User: I'd like to understand one patch of a bacterial protein: a greasy helix face beside a strand that offers its backbone, with charged residues around the rim. The target is the XdhC-CoxI domain-containing protein from Clostridia, and a nanobody covers the patch.
Target sequence: MTAEIIQTILDALRNRRKVALVTLCSTDGSTPRKAGAKMLVFPEGNIMGTIGGGSLEYQAIQKALTVLDTGQAVYCTCNLDDLGMVCGGRGTVYIECFGGEI
Starting nanobody: QVQLVESGGGLVQPGGSLRLSCAASGFIGSNDVLGWFRQDPGKEREFVAALFVDIGHTAYADSVKGRFTISRDNAKNTLYLQMNNPKPEDTAVYYCARWKIGTTYNLDSEDYYWGQGTQVTVSS

In silico complex, binder last:
């Protein structure tokens, strides 16, 4: 986890602003990133860091937007392929909210 | 290329309402986010509201939740910010903006498209 991600979480906590942290927990098949990769997702859909891009990252961002609304951390499995791609693979991500009131 | 033109700013009384409009030209794709930021003189732009085009998700800054509503007229390619029960602290220049899901968090980057801004003043 980079120092920038840690500092941003601390700033969000100090300012009572929400941010979601996405952690790539495990992968099955071919992926460009190793387990342990981290990404922040902001309420406006922007990011800091990456978990490998592509379909995995896009799905994780959409799920993170829901986590920002609910405050409920989730484990989820995301497909690593784009539509029409033949490459196989899955990633399990953990998504948690910081800075929320509840 | 997307161009954004805000309108509807002006003077409003506390407790009243005002609707801002943003006419967008150019292509708006499925992974686009349309939204509003605001800025006081000498301060950084502050997020107000976002509408995620494909999934229909909306997000609001905590300071405006329950008072402001973002919406879009797809037929007219126009984004709206309905400002109900405005407060003096809502006084600012309001900017319409367009970016993409997954854009790196840097408002100064070329990944953001900005309108020219419209002034909203909430009088006492």
What holds the two together?

Advisor: Everything here, structures and outcomes alike, is computed: predictions read from a model's interface score, not measurements. Residues are numbered straight along each chain.

In the starting model, CDR3 does much of the work. The backbones of binder G102, T103 and Y105 hydrogen-bond with the backbones of target G45 and I47. Binder I101 sits against target Y58 and I61, while W99 covers target E44 and hydrogen-bonds to its backbone. From CDR2, F52 lies over target E44, G45 and L65, H57 meets L65, and A59 touches P43. Framework F47 also rests on E44.

User: Take the candidate with T104S and Y105G. In CDR3, T104 only grazes target N46 and I47, while Y105 covers F42 and N46 and shares a backbone hydrogen bond with I47. What happens?

Advisor: The pair is predicted to impair binding severely, so the starting design stays the best design so far. The model finds no reliable placement for either new residue. Glycine has no side chain to cover F42, which may contribute, but the two mutations can't be separated.

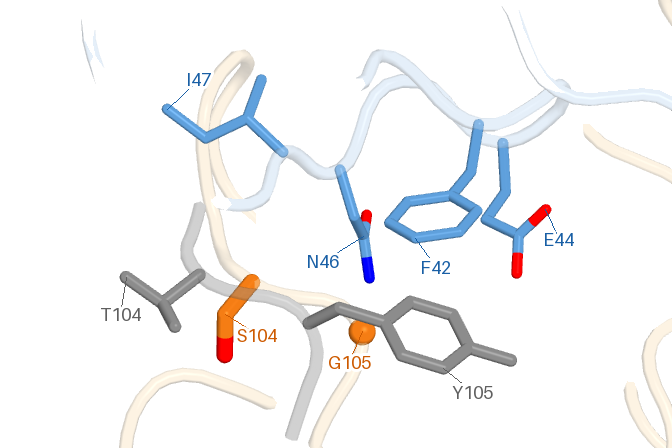
Close-up of T104S and Y105G laid onto the earlier design's pose, with old side chains gray, new ones orange and target residues F42, E44, N46 and I47 blue. Each close-up shows one of several predicted models, with close polar atoms joined by dashes; the text counts only contacts that most of the models share.

User: Next is I101L, also in CDR3. I101 nestles against target Y58 and I61. Does leucine serve as well?

Advisor: By the model, this candidate is less likely to bind, and it is set aside. L101 keeps Y58 and I61 and adds G45; binder Y105 also gains E44, but A59 loses P43. Both side chains are greasy and equal in size, so the difference probably lies in how their branches fit.

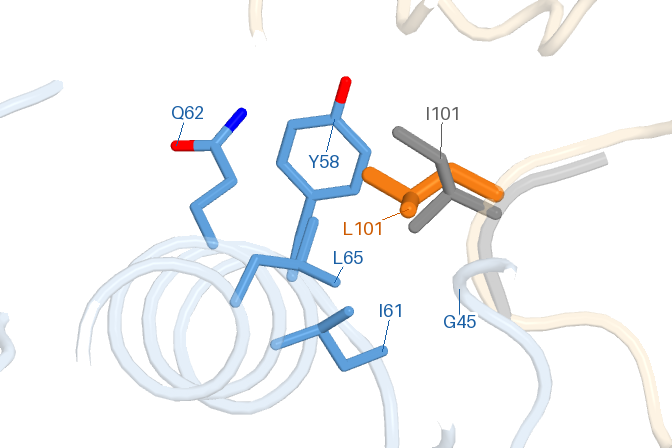
Close-up of I101L with target residues G45, Y58, I61, Q62 and L65.

User: What about G102Y? G102 is the CDR3 glycine whose backbone hydrogen-bonds with the backbone of target G45.

Advisor: Binding is predicted to be far weaker, and G102 stays. The modelled tyrosine has no dependable position. A likely reason is size: a bulky ring must fit where there was no side chain at all.

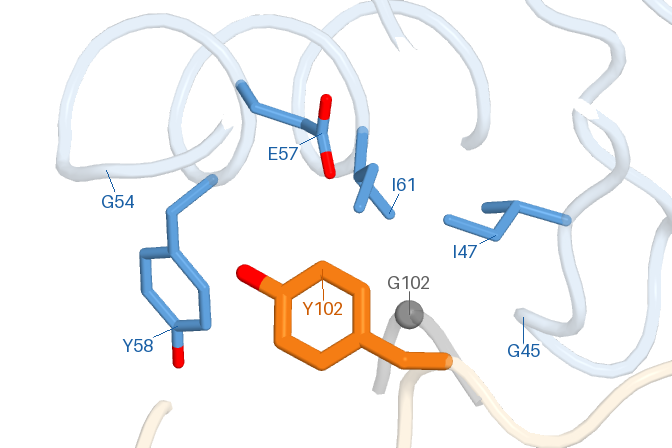
Close-up of G102Y with target residues G45, I47, G54, E57, Y58 and I61.

User: The next candidate joins F52Y in CDR2 with Y112A in CDR3. F52 covers target E44, G45 and L65; Y112 hydrogen-bonds to N46.

Advisor: Together they are expected to reduce affinity drastically, so neither is adopted. Neither new residue is placed with confidence. Alanine can't replace the tyrosine side chain's hydrogen bond, and tyrosine brings a polar hydroxyl to a greasy spot; either could matter, and this candidate can't say which.

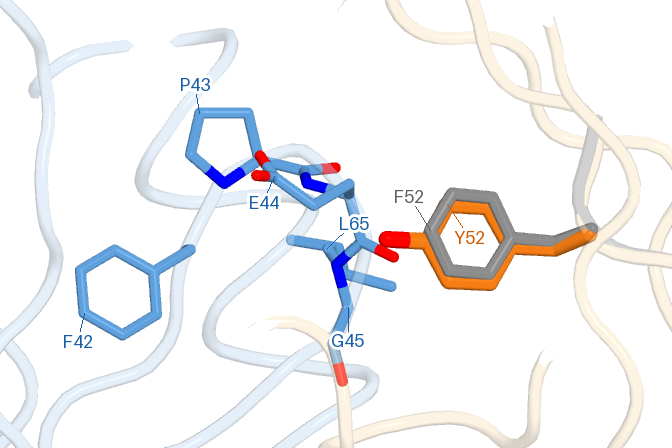
Close-up of F52Y laid onto the earlier design's pose, with target residues F42, P43, E44, G45 and L65.

User: Back to G102, with its backbone bond to target G45. How does G102K do?

Advisor: It is much less likely to bind, by the model, and the best design so far is unchanged. K102 has no trustworthy pose. Lysine is long and charged, probably a poor match for a site occupied by glycine.

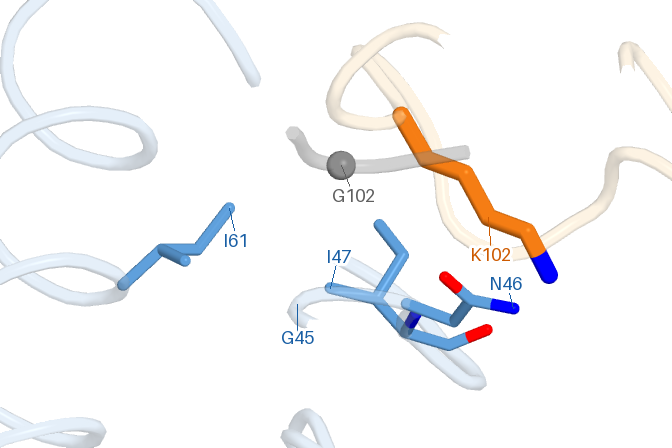
Close-up of G102K laid onto the earlier design's pose, with target residues G45, N46, I47 and I61.

User: And G102S, a far smaller change at that same contact with G45?

Advisor: This too is predicted to impair binding badly, and the glycine remains. The model can't place S102 confidently either. Since serine is small, the inference is that there is little room here for any side chain.

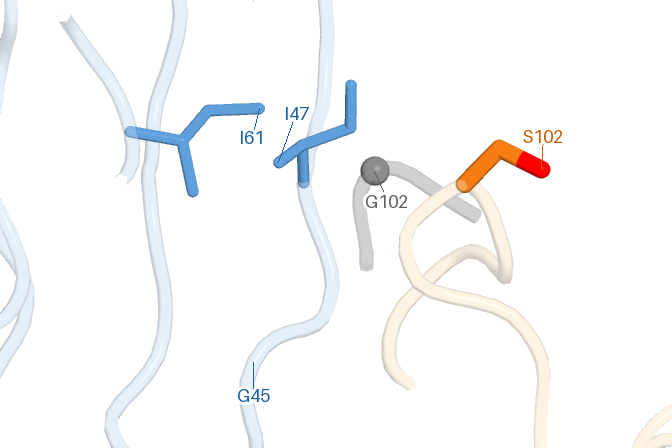
Close-up of G102S with target residues G45, I47 and I61.

User: Now a candidate with N31Q in CDR1 and A59L in CDR2. N31 only brushes target Y58, and A59 touches P43.

Advisor: The combination is predicted to bind much more weakly and is dropped. Neither Q31 nor L59 settles into a reliable position. Leucine is much larger than alanine and may crowd the site, but the blame can't be assigned from this pair.

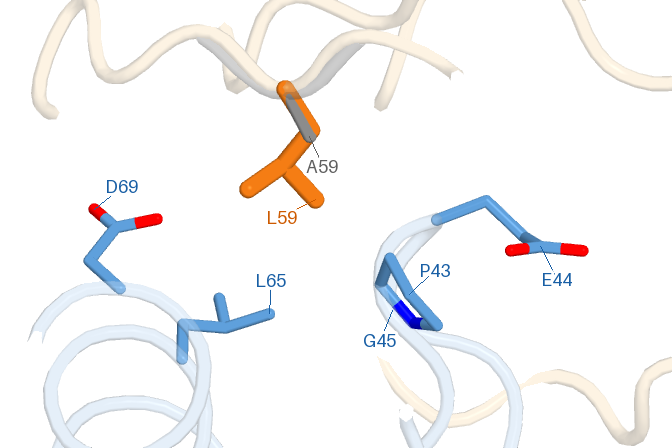
Close-up of A59L laid onto the earlier design's pose, with target residues P43, E44, G45, L65 and D69.

User: What does N31R do by itself, given that N31 has only that slight touch on target Y58?

Advisor: This mutation is predicted to improve binding, and it becomes the best design so far. R31 now rests firmly against Y58. Arginine's longer side chain probably covers more of the tyrosine ring than asparagine can.

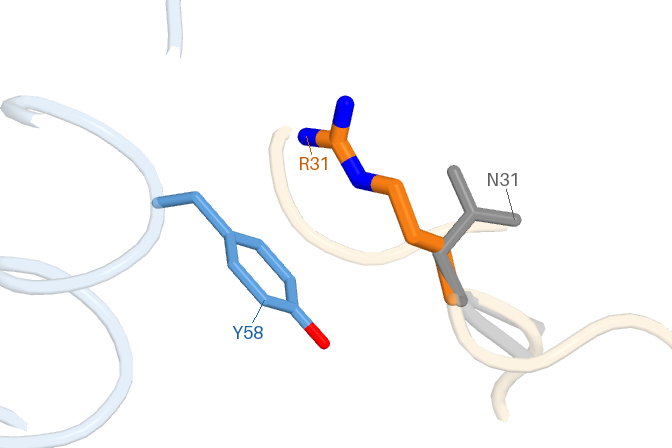
Close-up of N31R with target residue Y58.

User: With R31 in place, try G102S again. G102 still makes its backbone bond to target G45.

Advisor: Affinity is again expected to fall steeply, so the R31 design stands. This time S102 is placed and keeps the backbone bond to G45, so a lost bond can't be the explanation. The added side chain itself is the likelier problem.

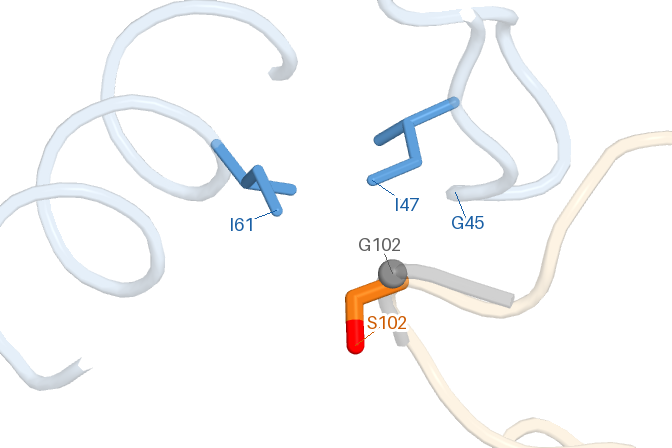
Close-up of G102S in the R31 design, with target residues G45, I47 and I61.

User: Then G102A, which adds only a methyl group beside target G45?

Advisor: Even that is predicted to impair binding greatly, and it isn't carried forward. A102 keeps the bond to G45, binder F47 gains P43, and binder D54 gains a hydrogen bond to Y58. The contacts look richer, yet the prediction is much poorer, which again suggests a site too tight for a side chain.

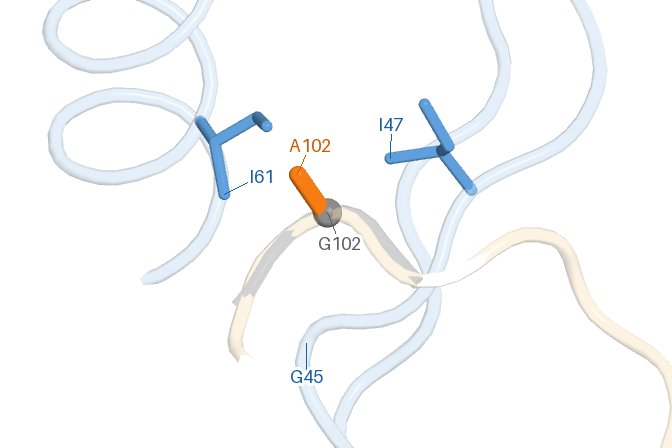
Close-up of G102A with target residues G45, I47 and I61.

User: The next candidate has G102N and Y112F. G102 bonds to target G45 through its backbone, and Y112 hydrogen-bonds to N46.

Advisor: It is far less likely to bind, by the model, and both original residues stay. Neither replacement has a credible pose. Phenylalanine lacks the hydroxyl of tyrosine, while asparagine adds bulk at 102; their separate effects remain unknown.

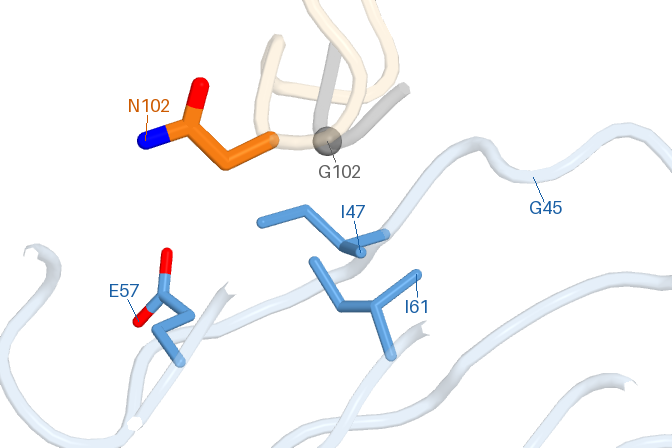
Close-up of G102N with target residues G45, I47, E57 and I61.

User: Consider I28T in CDR1 with Y105A in CDR3. I28 has no steady contact with the target; Y105 covers F42 and N46 and bonds to the backbone of I47.

Advisor: The pair is predicted to bind more tightly and becomes the best design so far, carrying T28, R31 and A105. A105 still touches F42 and N46 and keeps the backbone bond to I47, while T28 stays clear of the target. The contacts don't explain the gain, and neither mutation can claim it alone.

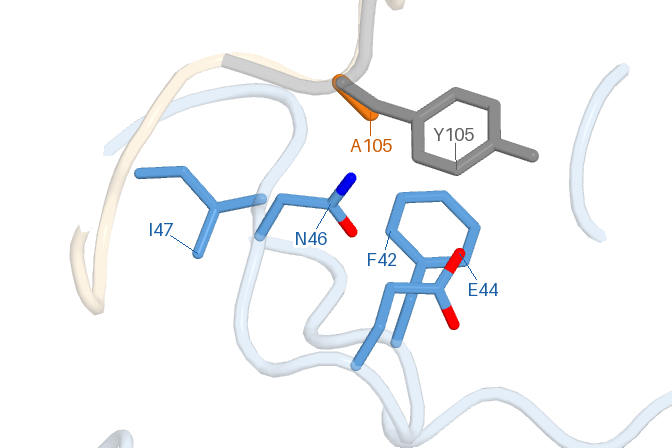
Close-up of Y105A with target residues F42, E44, N46 and I47.

User: On this new background, what about A59L alone? A59 touches target P43.

Advisor: It is expected to reduce affinity sharply, so A59 is retained. L59 has no confident placement. With no partner mutation here, the loss belongs to the leucine, and its extra bulk is the likely cause.

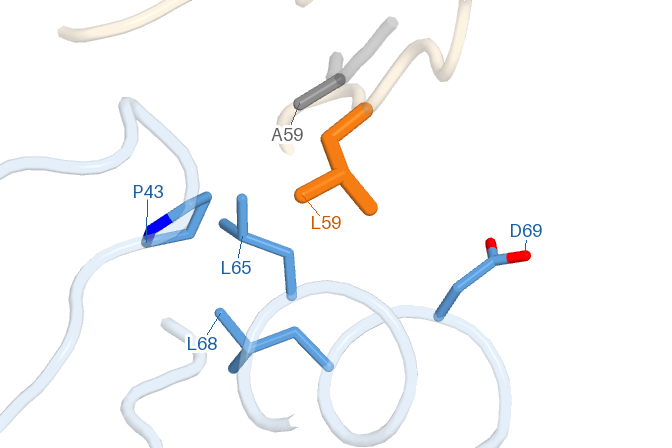
Close-up of A59L with target residues P43, L65, L68 and D69.

User: And R31N, which puts asparagine back where R31 lies on target Y58?

Advisor: Binding is predicted to weaken, and R31 stays. N31 still contacts Y58 in this model, so the contact isn't lost outright. The shorter side chain probably covers the ring less well, in keeping with the gain from arginine earlier.

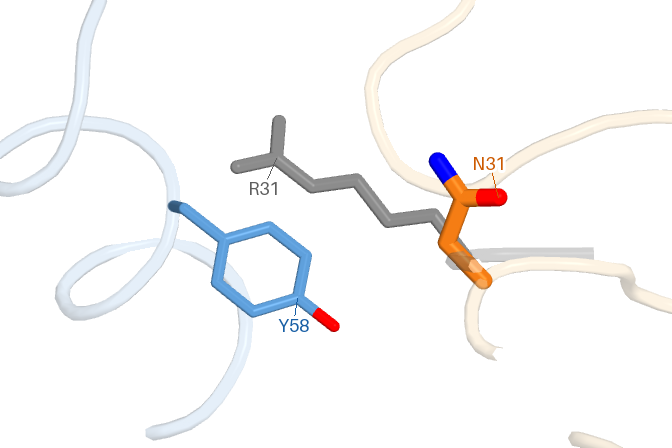
Close-up of R31N with target residue Y58.

User: Next, T104P in CDR3, where T104 merely skims target N46 and I47.

Advisor: This candidate is more likely to bind, by the model, and P104 joins the best design so far. Its light touch on N46 and I47 is unchanged, so the contacts don't account for the result. Proline is more rigid than threonine and may steady the loop, though that is only an inference.

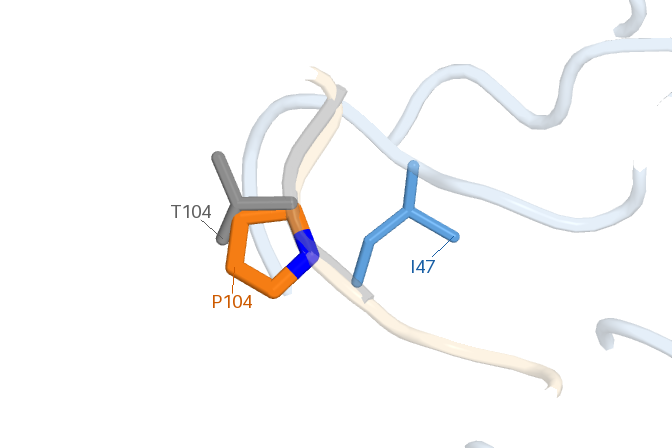
Close-up of T104P with target residue I47.

User: With P104 present, A59L returns. A59 still rests on target P43.

Advisor: Once more it is predicted to impair binding heavily, and alanine is kept. Yet L59 is now placed, touching P43, L65 and D69. Binder F47 gains P43, while H57 swaps L65 for D69. More contacts don't rescue it; the larger side chain may be displacing its neighbours.

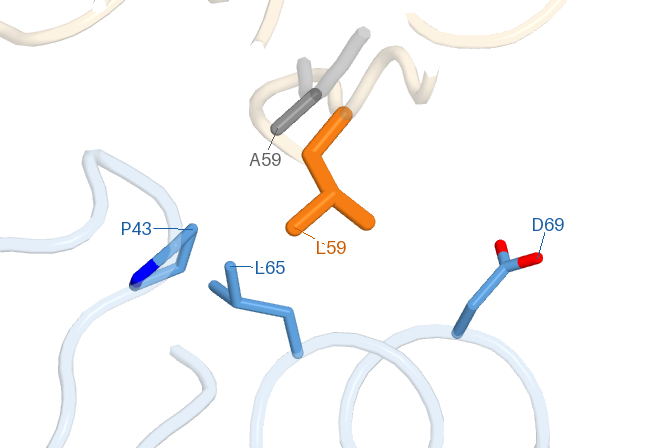
Close-up of A59L in the P104 design, with target residues P43, L65 and D69.

User: What of I55K in CDR2 plus L107K in CDR3? I55 lightly touches target Y58, Q62 and L65; L107 just reaches N46.

Advisor: The two are predicted to bind more weakly and are left out. Neither lysine keeps a steady contact, although binder H57 gains a hydrogen bond to D69. Swapping greasy side chains for charged ones probably costs light but useful contact, though the pair can't be untangled.

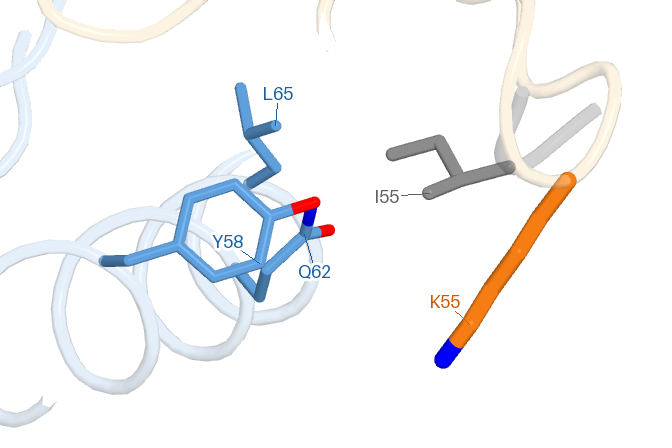
Close-up of I55K with target residues Y58, Q62 and L65.

User: Finally, H57R in CDR2, where H57 sits against target L65?

Advisor: The model expects essentially no change in affinity, so H57 stays. R57 keeps L65, forms a salt bridge with D69 and hydrogen-bonds to the backbone of P43, while binder A50 gains E44. The cost of stripping water from charged groups may offset these gains.

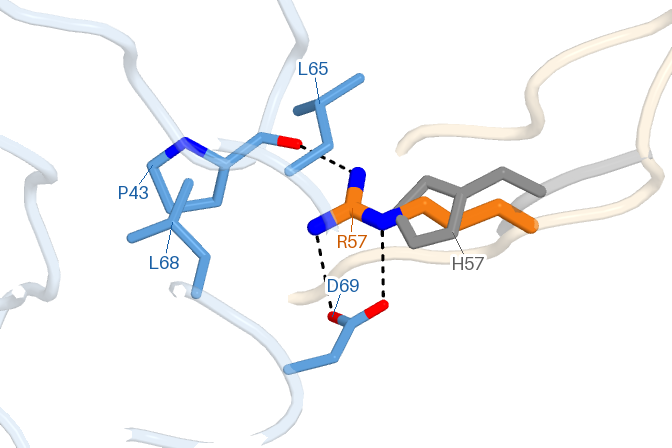
Close-up of H57R with target residues P43, L65, L68 and D69.

User: So which design comes out on top?

Advisor: The one carrying I28T, N31R, T104P and Y105A, which is predicted to bind far more tightly than the starting design.
Final nanobody: QVQLVESGGGLVQPGGSLRLSCAASGFTGSRDVLGWFRQDPGKEREFVAALFVDIGHTAYADSVKGRFTISRDNAKNTLYLQMNNPKPEDTAVYYCARWKIGTPANLDSEDYYWGQGTQVTVSS

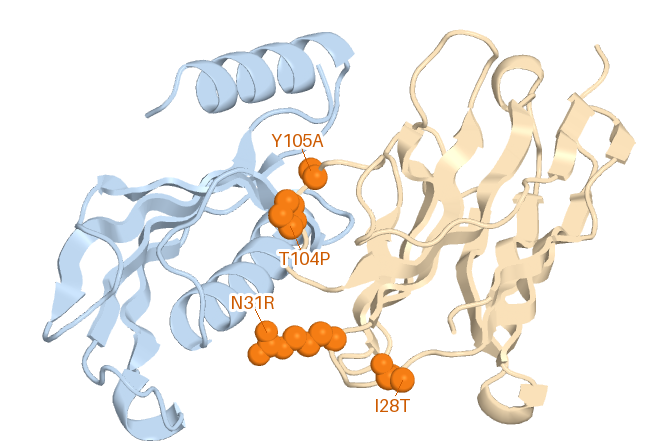
The whole final complex, target pale blue and binder pale orange, with the side chains that differ from the start as orange spheres.

User: What does this target want from a binder?

Advisor: Above all, the predictions favor a CDR3 that pairs its backbone with target G45 and I47. Position 102 should be glycine: every replacement does much worse, even when the bond to G45 survives. At 101, isoleucine is favored over leucine against Y58 and I61.

Position 31 favors a long, positively charged arginine over asparagine against Y58. Position 59 favors a small alanine near P43; leucine fails with or without its extra contacts. Proline is favored at 104. Alanine at 105 is tolerated at least alongside T28, but glycine there has been seen only in a poor pair.

Other lessons are softer. Keeping aromatic F52 over L65 and Y112 beside N46 looks prudent, though their replacements were only tried in combinations. The same doubt applies to keeping I55 and L107 greasy rather than charged. Position 57 accepts histidine or arginine about equally. W99 and F47, both on E44, are untested.

The main things to avoid are side chains at 102, bulk at 59, and the assumption that more contacts mean a better predicted binder.